Mutating an antibody Fv against a DUF2188 domain-containing protein

The target is a DUF2188 domain-containing protein from Bacillaceae: MEAKIFHVVPNEEKNKWDIKIEGRDHAEKTFDKKDIATDEARKLADEARPSQVVLHRENGEIEDVSKYSTNG

The starting Fv, numbered sequentially along each chain: VH: QVQLVESGPGRVKPSQTLSLTCTVSGDSISNHNVYWNWIRQPAGKELEWIGRILQLVFTTYNPSLKSRVTISVDRSKNEFSLTLNSVTAADTAVYFCGRQRLFHYFDYWGQGTLVTVSS VL: AIQMTQSPSTLSASVGDRVTITCRASQDISSYLAWYQQKPGKAPKLLIYDASTLQSGVPTRFSGSGSGTEFTLTISSLQPDDFASYYCQQSYEYWTFGRGTKVEIK

Structure prediction before any mutation:
Amino acid sequence: MEAKIFHVVPNEEKNKWDIKIEGRDHAEKTFDKKDIATDEARKLADEARPSQVVLHRENGEIEDVSKYSTNG
Amino acid sequence: QVQLVESGPGRVKPSQTLSLTCTVSGDSISNHNVYWNWIRQPAGKELEWIGRILQLVFTTYNPSLKSRVTISVDRSKNEFSLTLNSVTAADTAVYFCGRQRLFHYFDYWGQGTLVTVSS
Amino acid sequence: AIQMTQSPSTLSASVGDRVTITCRASQDISSYLAWYQQKPGKAPKLLIYDASTLQSGVPTRFSGSGSGTEFTLTISSLQPDDFASYYCQQSYEYWTFGRGTKVEIK
């Protein structure tokens, strides 16, 4: 089974933060603050194991990758 | 001007490994706002996404090919490569590399290279 | 996986004709659709993204419309350079392509 990957990325205007699932162009959720988007992405990942959360910096660079295994 | 150029052998024998390289100019393979992709097109059939790599390390593959596919990067040469194991005649296709804006569309493609799987 | 159905598979037309190509998605993909042009022996070239946004450098005779499940690519007045194959591609969930529409000289 493929691990679901949740990205926390700045939106195109760089004024909000999107949660996007790998392979999907649309945002699942959008928040004003990165830390709120990150907390929500971690909750979604925990519920969807096996999964990963990929955090991006404002410039798009990957900041962190967290893995959520099936035996969690 | 971004350019992508595929290179590799035009013929591979059945059960062997197909290896291709994409050389990138006009952009860095370290660009964190794009995916670097492999896509193929068998004669008379639709384009099929093979897989991609993000920021040198983060790979994702088409589930139908995942068990046989590896994508890797040579940062010093500004290249990324495709390895497809255990090929059959069904793997005969034109292979393209492509740059893709994250989550979106493919904005630059290579010219393609034909790979024929035959004895 | 989301299936993309293009019609027609082949279309014969003359220079100056208005050409319309349809792409239908197996589920609602909002406006997450791109159109590509491909000539024999050449890489696909992006024409339209987000269903209706024209890529920079693409002639204004090309236009896209639609949302949800049905999309069209229109060439308002076909030119000699436009005889090619055209593909749609959805990005709503992964990236699947239509089978293409070949536009040939009548």
């Amino acid at each position: 089974m493929e691990a679901k990957i949740f990205h926390v990325v700045p939106n195109e205007e760089k004024n909000k933060w999107d949660i996007k699932i790998e392979g999907r162009d649309h945002a699942e959720k959008t928040f004003d603050k990165k830390d709120i988007a990150t907390d929500e992405a971690r909750k979604l990942a925990d519920e969807a194991r096996p999964s990963q959360v990929v955090l991006h910096r404002e410039n798009g660079e990957i900041e962190d990758v967290s893995k959520y295994s099936t035996n969690g | 001007q971004v350019q992508l150029v595929e290179s590799g052998p035009g013929r591979v024998k059945p059960s062997q490994t197909l290896s291709l390289t994409c050389t990138v100019s006009g952009d860095s393979i370290s660009n964190h706002n794009v995916y670097w992709n492999w896509i193929r097109q068998p004669a008379g059939k639709e384009l099929e996404w093979i897989g991609r790599i993000l920021q040198l390390v983060f790979t994702t593959y088409n589930p139908s090919l995942k068990s046989r596919v590896t994508i890797s990067v040579d940062r010093s040469k500004n290249e990324f490569s495709l390895t497809l194991n255990s090929v059959t005649a069904a793997d005969t296709a034109v292979y393209f590399c492509g740059r893709q804006r994250l989550f979106h569309y493919f904005d630059y493609w290579g010219q393609g290279t034909l790979v024929t799987v035959s004895s | 996986a989301i299936q993309m159905t293009q019609s027609p598979s082949t279309l014969s037309a003359s220079v100056g004709d208005r050409v319309t190509i349809t792409c239908r998605a197996s589920q609602d993909i909002s406006s997450y659709l791109a159109w590509y042009q491909q000539k024999p022996g050449k890489a696909p070239k992006l024409l339209i993204y987000d269903a209706s946004t024209l890529q920079s450098g693409v002639p204004t005779r090309f236009s896209g419309s639609g949302s949800g499940t049905e999309f069209t690519l229109t060439i308002s007045s076909l030119q000699p350079d436009d005889f090619a194959s055209y593909y749609c591609q959805q990005s709503y969930e992964y990236w699947t392509f239509g089978r293409g529409t070949k536009v040939e000289i009548k």

Every structure described here, and every gain, loss or lack of change, is computed rather than measured.

What happens with asparagine in place of heavy-chain Gln55, serine in place of heavy-chain Thr60, and aspartate in place of both light-chain Tyr32 and Glu93?

Result: Predicted affinity is about the same. The shorter Asn55 loses hydrogen bonds to the target backbone at Gly60 and Ile62, while Ser60 gains one to target Glu22. Asp32 loses contact with target Asp25, and Asp93 keeps the salt bridge to target Arg24. Gains may offset losses. The starting design remains the parent, which is replaced only when a mutant outperforms it.

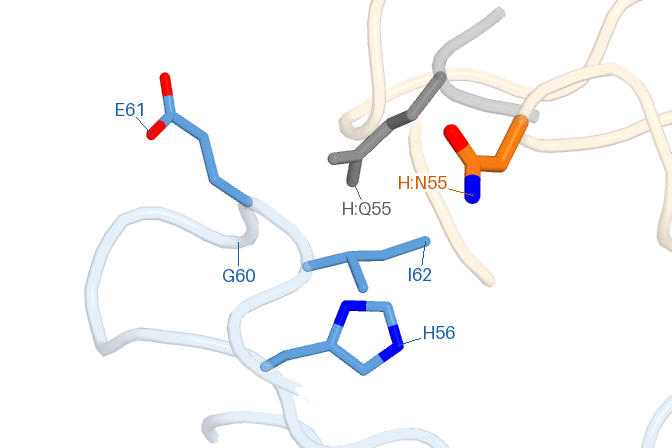
Asparagine in place of heavy-chain Gln55 near target Gly60 and Ile62, with the old side chain gray, the new one orange and target residues blue. Each close-up shows one of several predicted models, with close polar atoms joined by dashes; the text follows the consensus of the predictions, so the two can differ.

What does arginine in place of heavy-chain Asn33 do?

Result: Computed binding holds steady. This CDR-H1 asparagine only grazes target Asn59 and Gly60, and arginine likewise just brushes Asn59.

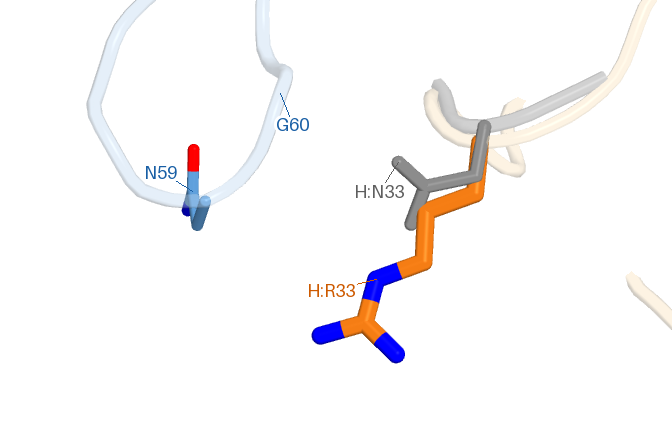
Arginine in place of heavy-chain Asn33, with target Asn59 and Gly60.

What if the heavy chain takes arginine in place of Asn33, methionine in place of Tyr35, asparagine in place of Gln55 and isoleucine in place of Phe58?

Result: Predicted affinity increases, and this mutant becomes the parent. Arg33 now forms a salt bridge with target Glu12, while Met35 gives up a faint contact with target Glu22. In CDR-H2, Asn55 keeps the hydrogen bond to the backbone of target Ile62 but not Gly60. Ile58 lies against target Val54 and Ile62, where phenylalanine meets Val54 and Val65. The charge pair and shifted hydrophobic contact may help, but no single mutation can be credited.

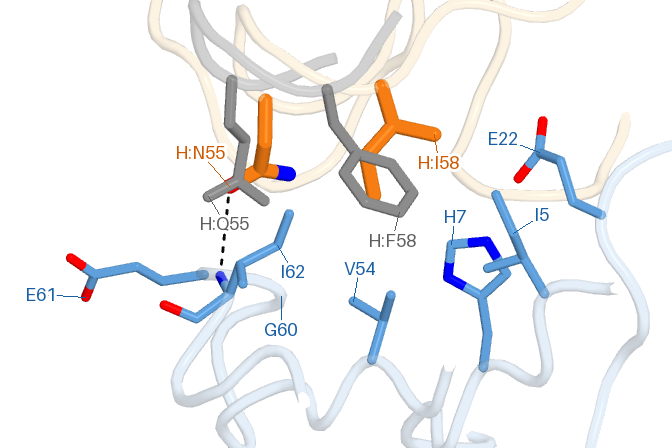
Isoleucine in place of heavy-chain Phe58 and asparagine in place of Gln55, with target Val54 and Ile62.

How does a mutant fare with serine in place of heavy-chain Asn55 and glutamate in place of heavy-chain Phe103?

Result: Computed binding goes down sharply, and the complex cannot be modelled reliably. In the parent, Phe103 of CDR-H3 rests against target His7, Val9, Lys20 and Asp25. A carboxylate probably suits this site poorly, though Asn55's bond to target Ile62 is also at stake.

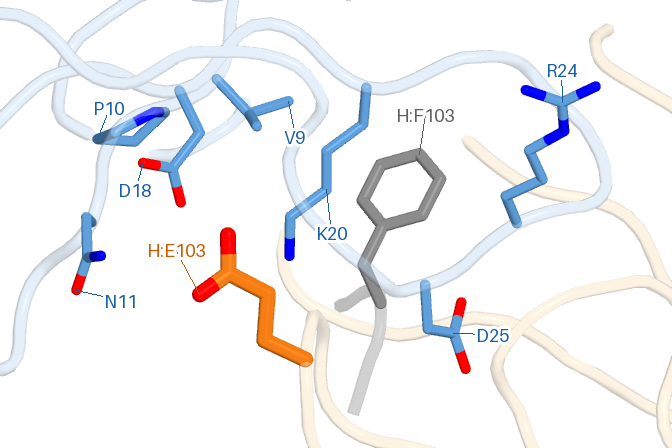
Glutamate in place of heavy-chain Phe103, laid onto the parent's pose near target Val9, Lys20 and Asp25.

What follows from glycine in place of heavy-chain His104?

Result: The mutant underperforms in silico. Either residue only skims target Asp25, but nearby contacts shift. Asp25 loses its salt bridge with heavy-chain Arg52 and its hydrogen bond with heavy-chain Gln100, gains a bond to light-chain Ser91, and sits near the like-charged light-chain Asp50. The cost therefore seems indirect.

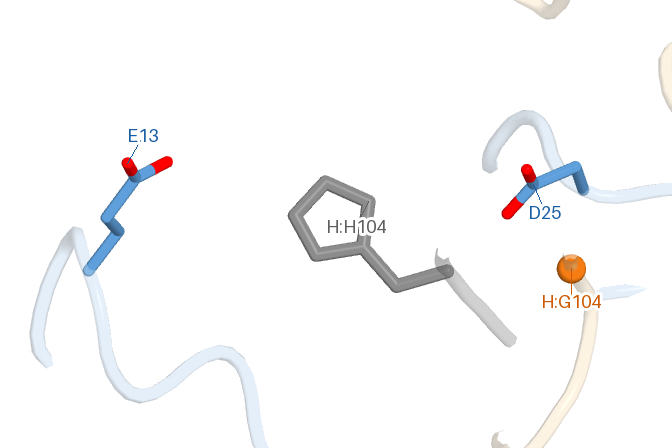
Glycine in place of heavy-chain His104, with target Glu13 and Asp25.

What about a heavy chain with threonine in place of Arg33, alanine in place of Asn55, tyrosine in place of Thr60 and asparagine in place of Phe103?

Result: The calculation strongly disfavors it and finds no dependable binding mode. These parent side chains supply a salt bridge to target Glu12, hydrogen bonds to target Ile62 and Glu22, and aromatic packing, so several losses may add up.

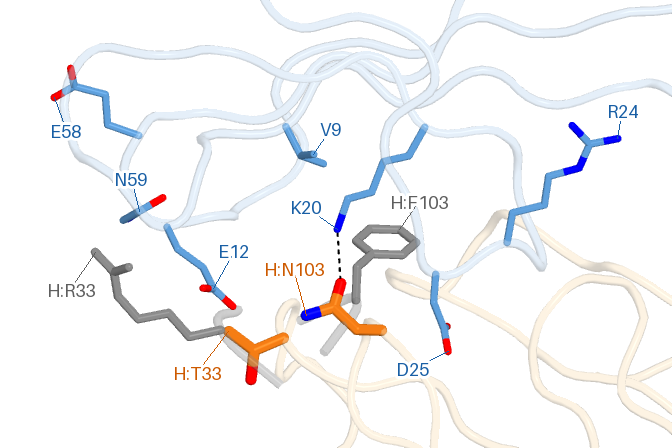
Asparagine in place of heavy-chain Phe103 and threonine in place of Arg33, with target Glu12, Lys20 and Asn59.

How does histidine in place of light-chain Tyr92 compare?

Result: It is inferior by the score. Both residues touch target His26 and hydrogen-bond to it through their backbone. Elsewhere, light-chain Tyr32 loses contact with target Asp25, while heavy-chain Asn55 gains a bond to target Gly60. These contacts do not clearly explain the drop.

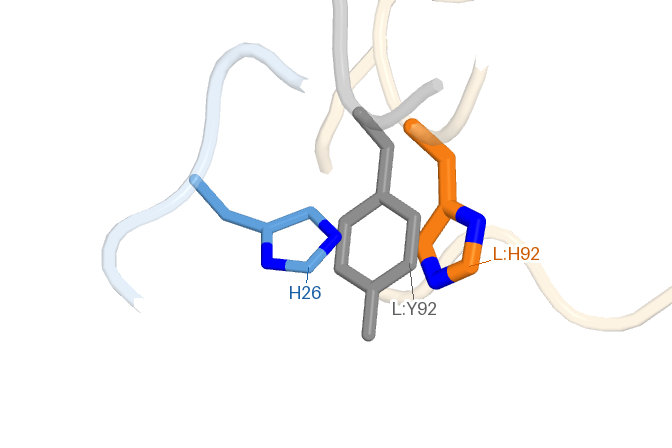
Histidine in place of light-chain Tyr92, with target His26.

What is the effect of glycine in place of heavy-chain Arg52?

Result: Computed binding goes up greatly, making this the new parent. Arginine forms salt bridges with target Glu22 and Asp25, whereas glycine makes no lasting contact. However, heavy-chain Phe103 trades target Val9 and Asp25 for Glu22, heavy-chain Leu102 takes over Val9, and heavy-chain His32 meets target Asn59. Removing the bulky side chain may let the loops settle better, outweighing the lost charge pairs.

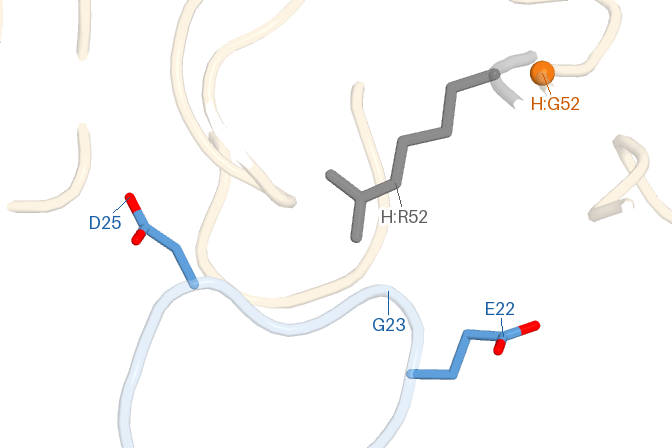
Glycine in place of heavy-chain Arg52, with target Glu22, Gly23 and Asp25.

What comes of glutamine in place of heavy-chain Phe103, asparagine in place of both heavy-chain His104 and light-chain Ser91, and histidine in place of light-chain Tyr32?

Result: Predicted affinity decreases steeply, leaving the Fv's placement uncertain. The parent's His104, Ser91 and Tyr32 all contact target Asp25, the first two with hydrogen bonds. Disturbing them while removing the Phe103 ring probably undermines neighboring anchors.

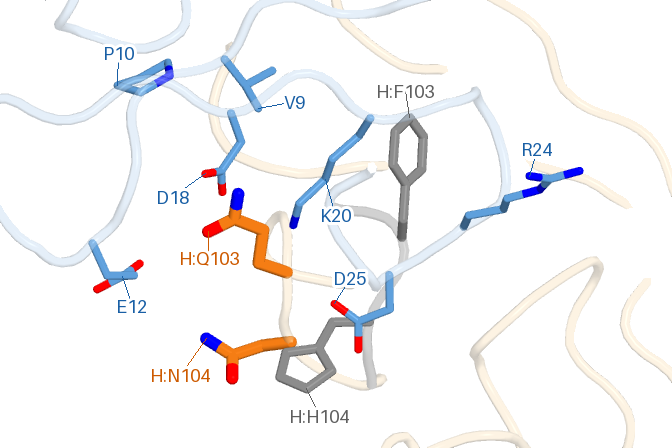
Glutamine in place of heavy-chain Phe103 and asparagine in place of His104, laid onto the parent's pose near target Lys20 and Asp25.

What happens with tyrosine in place of heavy-chain His32 and glycine in place of heavy-chain His104?

Result: The pair outperforms the parent in silico and is carried forward. Tyr32 lies along target Asn59, Gly60 and Glu61, as histidine does, and heavy-chain Asn55 adds a hydrogen bond to the Gly60 backbone and contact with Glu61. Gly104 forfeits a hydrogen bond to target Asp25. Since this glycine alone is disfavored in an earlier parent, either the larger ring compensates or the loss of heavy-chain Arg52 changes what position 104 needs.

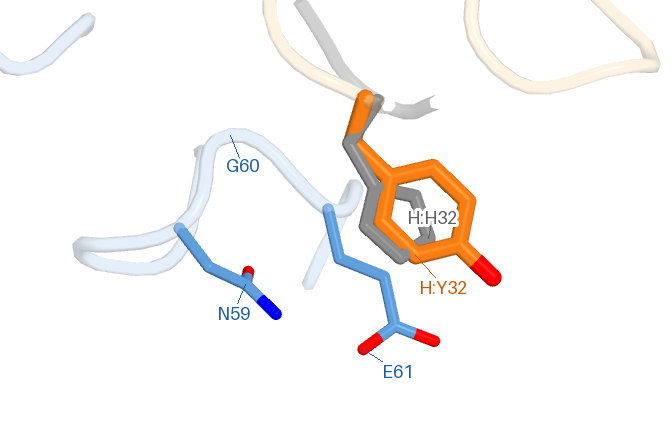
Tyrosine in place of heavy-chain His32, with target Asn59, Gly60 and Glu61.

How does a mutant fare with aspartate in place of heavy-chain Leu102, lysine in place of heavy-chain Phe103, asparagine in place of light-chain Tyr32 and histidine in place of light-chain Tyr92?

Result: It is far inferior by the score, with no trustworthy model of the complex. Charges replace the hydrophobic residues covering target Val9, His7 and Lys20, and would probably be costly to bury. Both tyrosines beside target His26 are also gone.

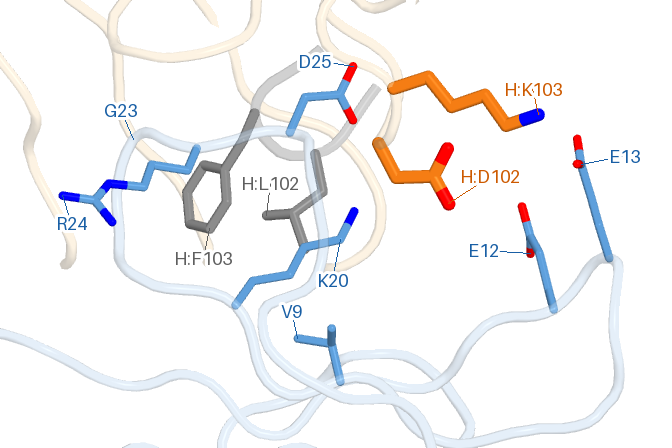
Lysine in place of heavy-chain Phe103 and aspartate in place of Leu102, laid onto the parent's pose near target Val9 and Lys20.

What do leucine in place of heavy-chain Arg33 and glutamine in place of heavy-chain Phe103 do?

Result: Computed binding goes far down, and no clear pose emerges. Leucine cannot reproduce arginine's salt bridge to target Glu12 or its hydrogen bond to the backbone of target Glu58. Flexible, polar glutamine is probably a poor substitute for the ring.

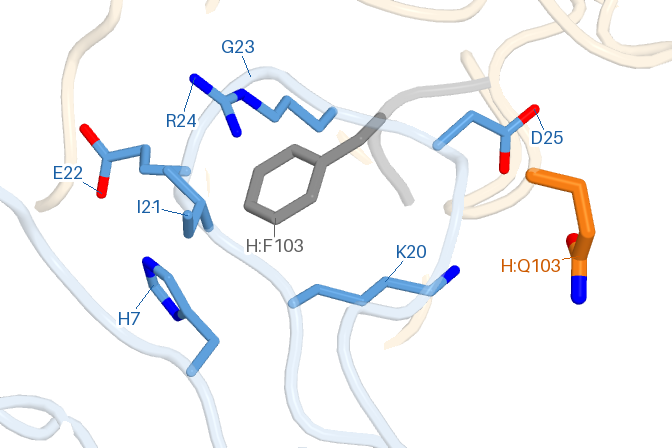
Glutamine in place of heavy-chain Phe103, laid onto the parent's pose near target His7, Lys20 and Glu22.

What about phenylalanine in place of heavy-chain Tyr32 and threonine in place of heavy-chain Arg101?

Result: This mutant underperforms badly in silico and cannot be placed with confidence. Phenylalanine keeps the ring and drops only the hydroxyl, while threonine cannot form Arg101's salt bridge with target Glu12. The lost charge seems the likelier cause, but neither mutation is tested alone.

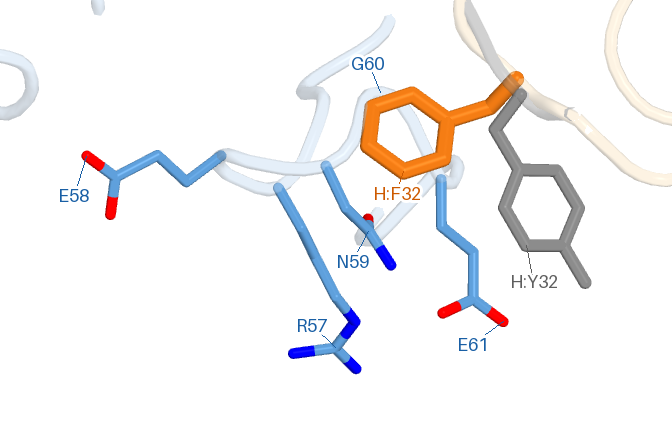
Phenylalanine in place of heavy-chain Tyr32, laid onto the parent's pose near target Asn59, Gly60 and Glu61.

What follows from threonine in place of heavy-chain Arg101, leucine in place of heavy-chain Phe103, tryptophan in place of light-chain Tyr92 and arginine in place of light-chain Tyr94?

Result: Predicted affinity decreases greatly, and the binding geometry is unresolved. Arg101's charge is again missing, and leucine may underfill the ring's site. The CDR-L3 mutations could also disturb contacts with target His26 and Gly23.

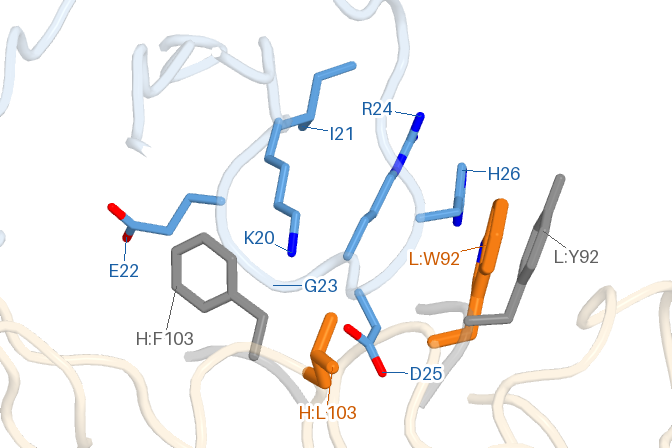
Leucine in place of heavy-chain Phe103 and tryptophan in place of light-chain Tyr92, laid onto the parent's pose near target Lys20 and His26.

What if the light chain takes threonine in place of Ser91 and arginine in place of Glu93?

Result: The mutant is heavily disfavored by the calculation, which yields no reliable complex. Branched threonine may crowd target Asp25, to which Ser91 hydrogen-bonds through both backbone and side chain. Arginine would turn Glu93's attraction to target Arg24 into repulsion.

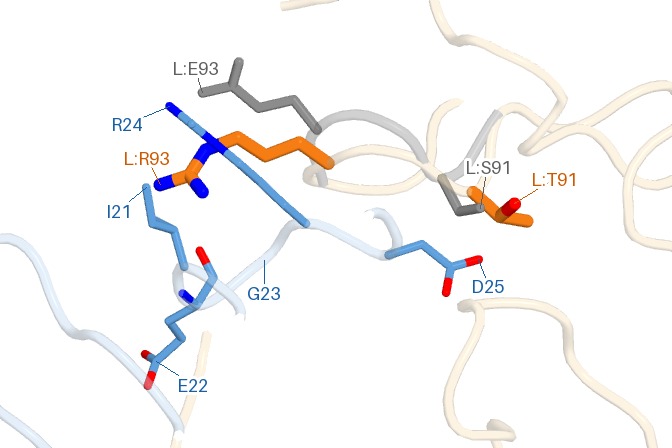
Arginine in place of light-chain Glu93 and threonine in place of Ser91, laid onto the parent's pose near target Arg24 and Asp25.

The best design, with predicted affinity far above the start, carries heavy-chain Tyr32, Arg33, Met35, Gly52, Asn55, Ile58 and Gly104 and an unchanged light chain: VH: QVQLVESGPGRVKPSQTLSLTCTVSGDSISNYRVMWNWIRQPAGKELEWIGGILNLVITTYNPSLKSRVTISVDRSKNEFSLTLNSVTAADTAVYFCGRQRLFGYFDYWGQGTLVTVSS VL: AIQMTQSPSTLSASVGDRVTITCRASQDISSYLAWYQQKPGKAPKLLIYDASTLQSGVPTRFSGSGSGTEFTLTISSLQPDDFASYYCQQSYEYWTFGRGTKVEIK

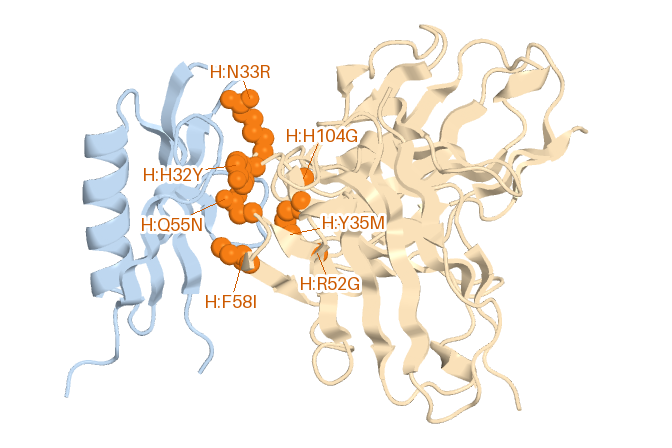
The final complex, with the target pale blue, the binder pale orange and side chains that differ from the start as orange spheres.

In the heavy chain, the predictions favor an aromatic ring at 103 against target His7, Lys20 and Glu22 to Arg24, a hydrophobic residue at 102 on target Val9, and arginines at 33 and 101 beside target Glu12. Along target Asn59 to Ile62, they favor a ring at heavy-chain 32, a hydrogen-bonding amide at 55 and a hydrophobic side chain at 58. Glycine at heavy-chain 52 gives the only gain traced to a single mutation.

In the light chain, they favor keeping small, polar Ser91 at target Asp25, Tyr32 and Tyr92 at target His26, and an acid at 93 facing target Arg24. Combinations that replace heavy-chain Phe103 or Arg101, or light-chain Ser91, are the ones to avoid: all fall sharply in computed binding, although none of these positions is mutated alone.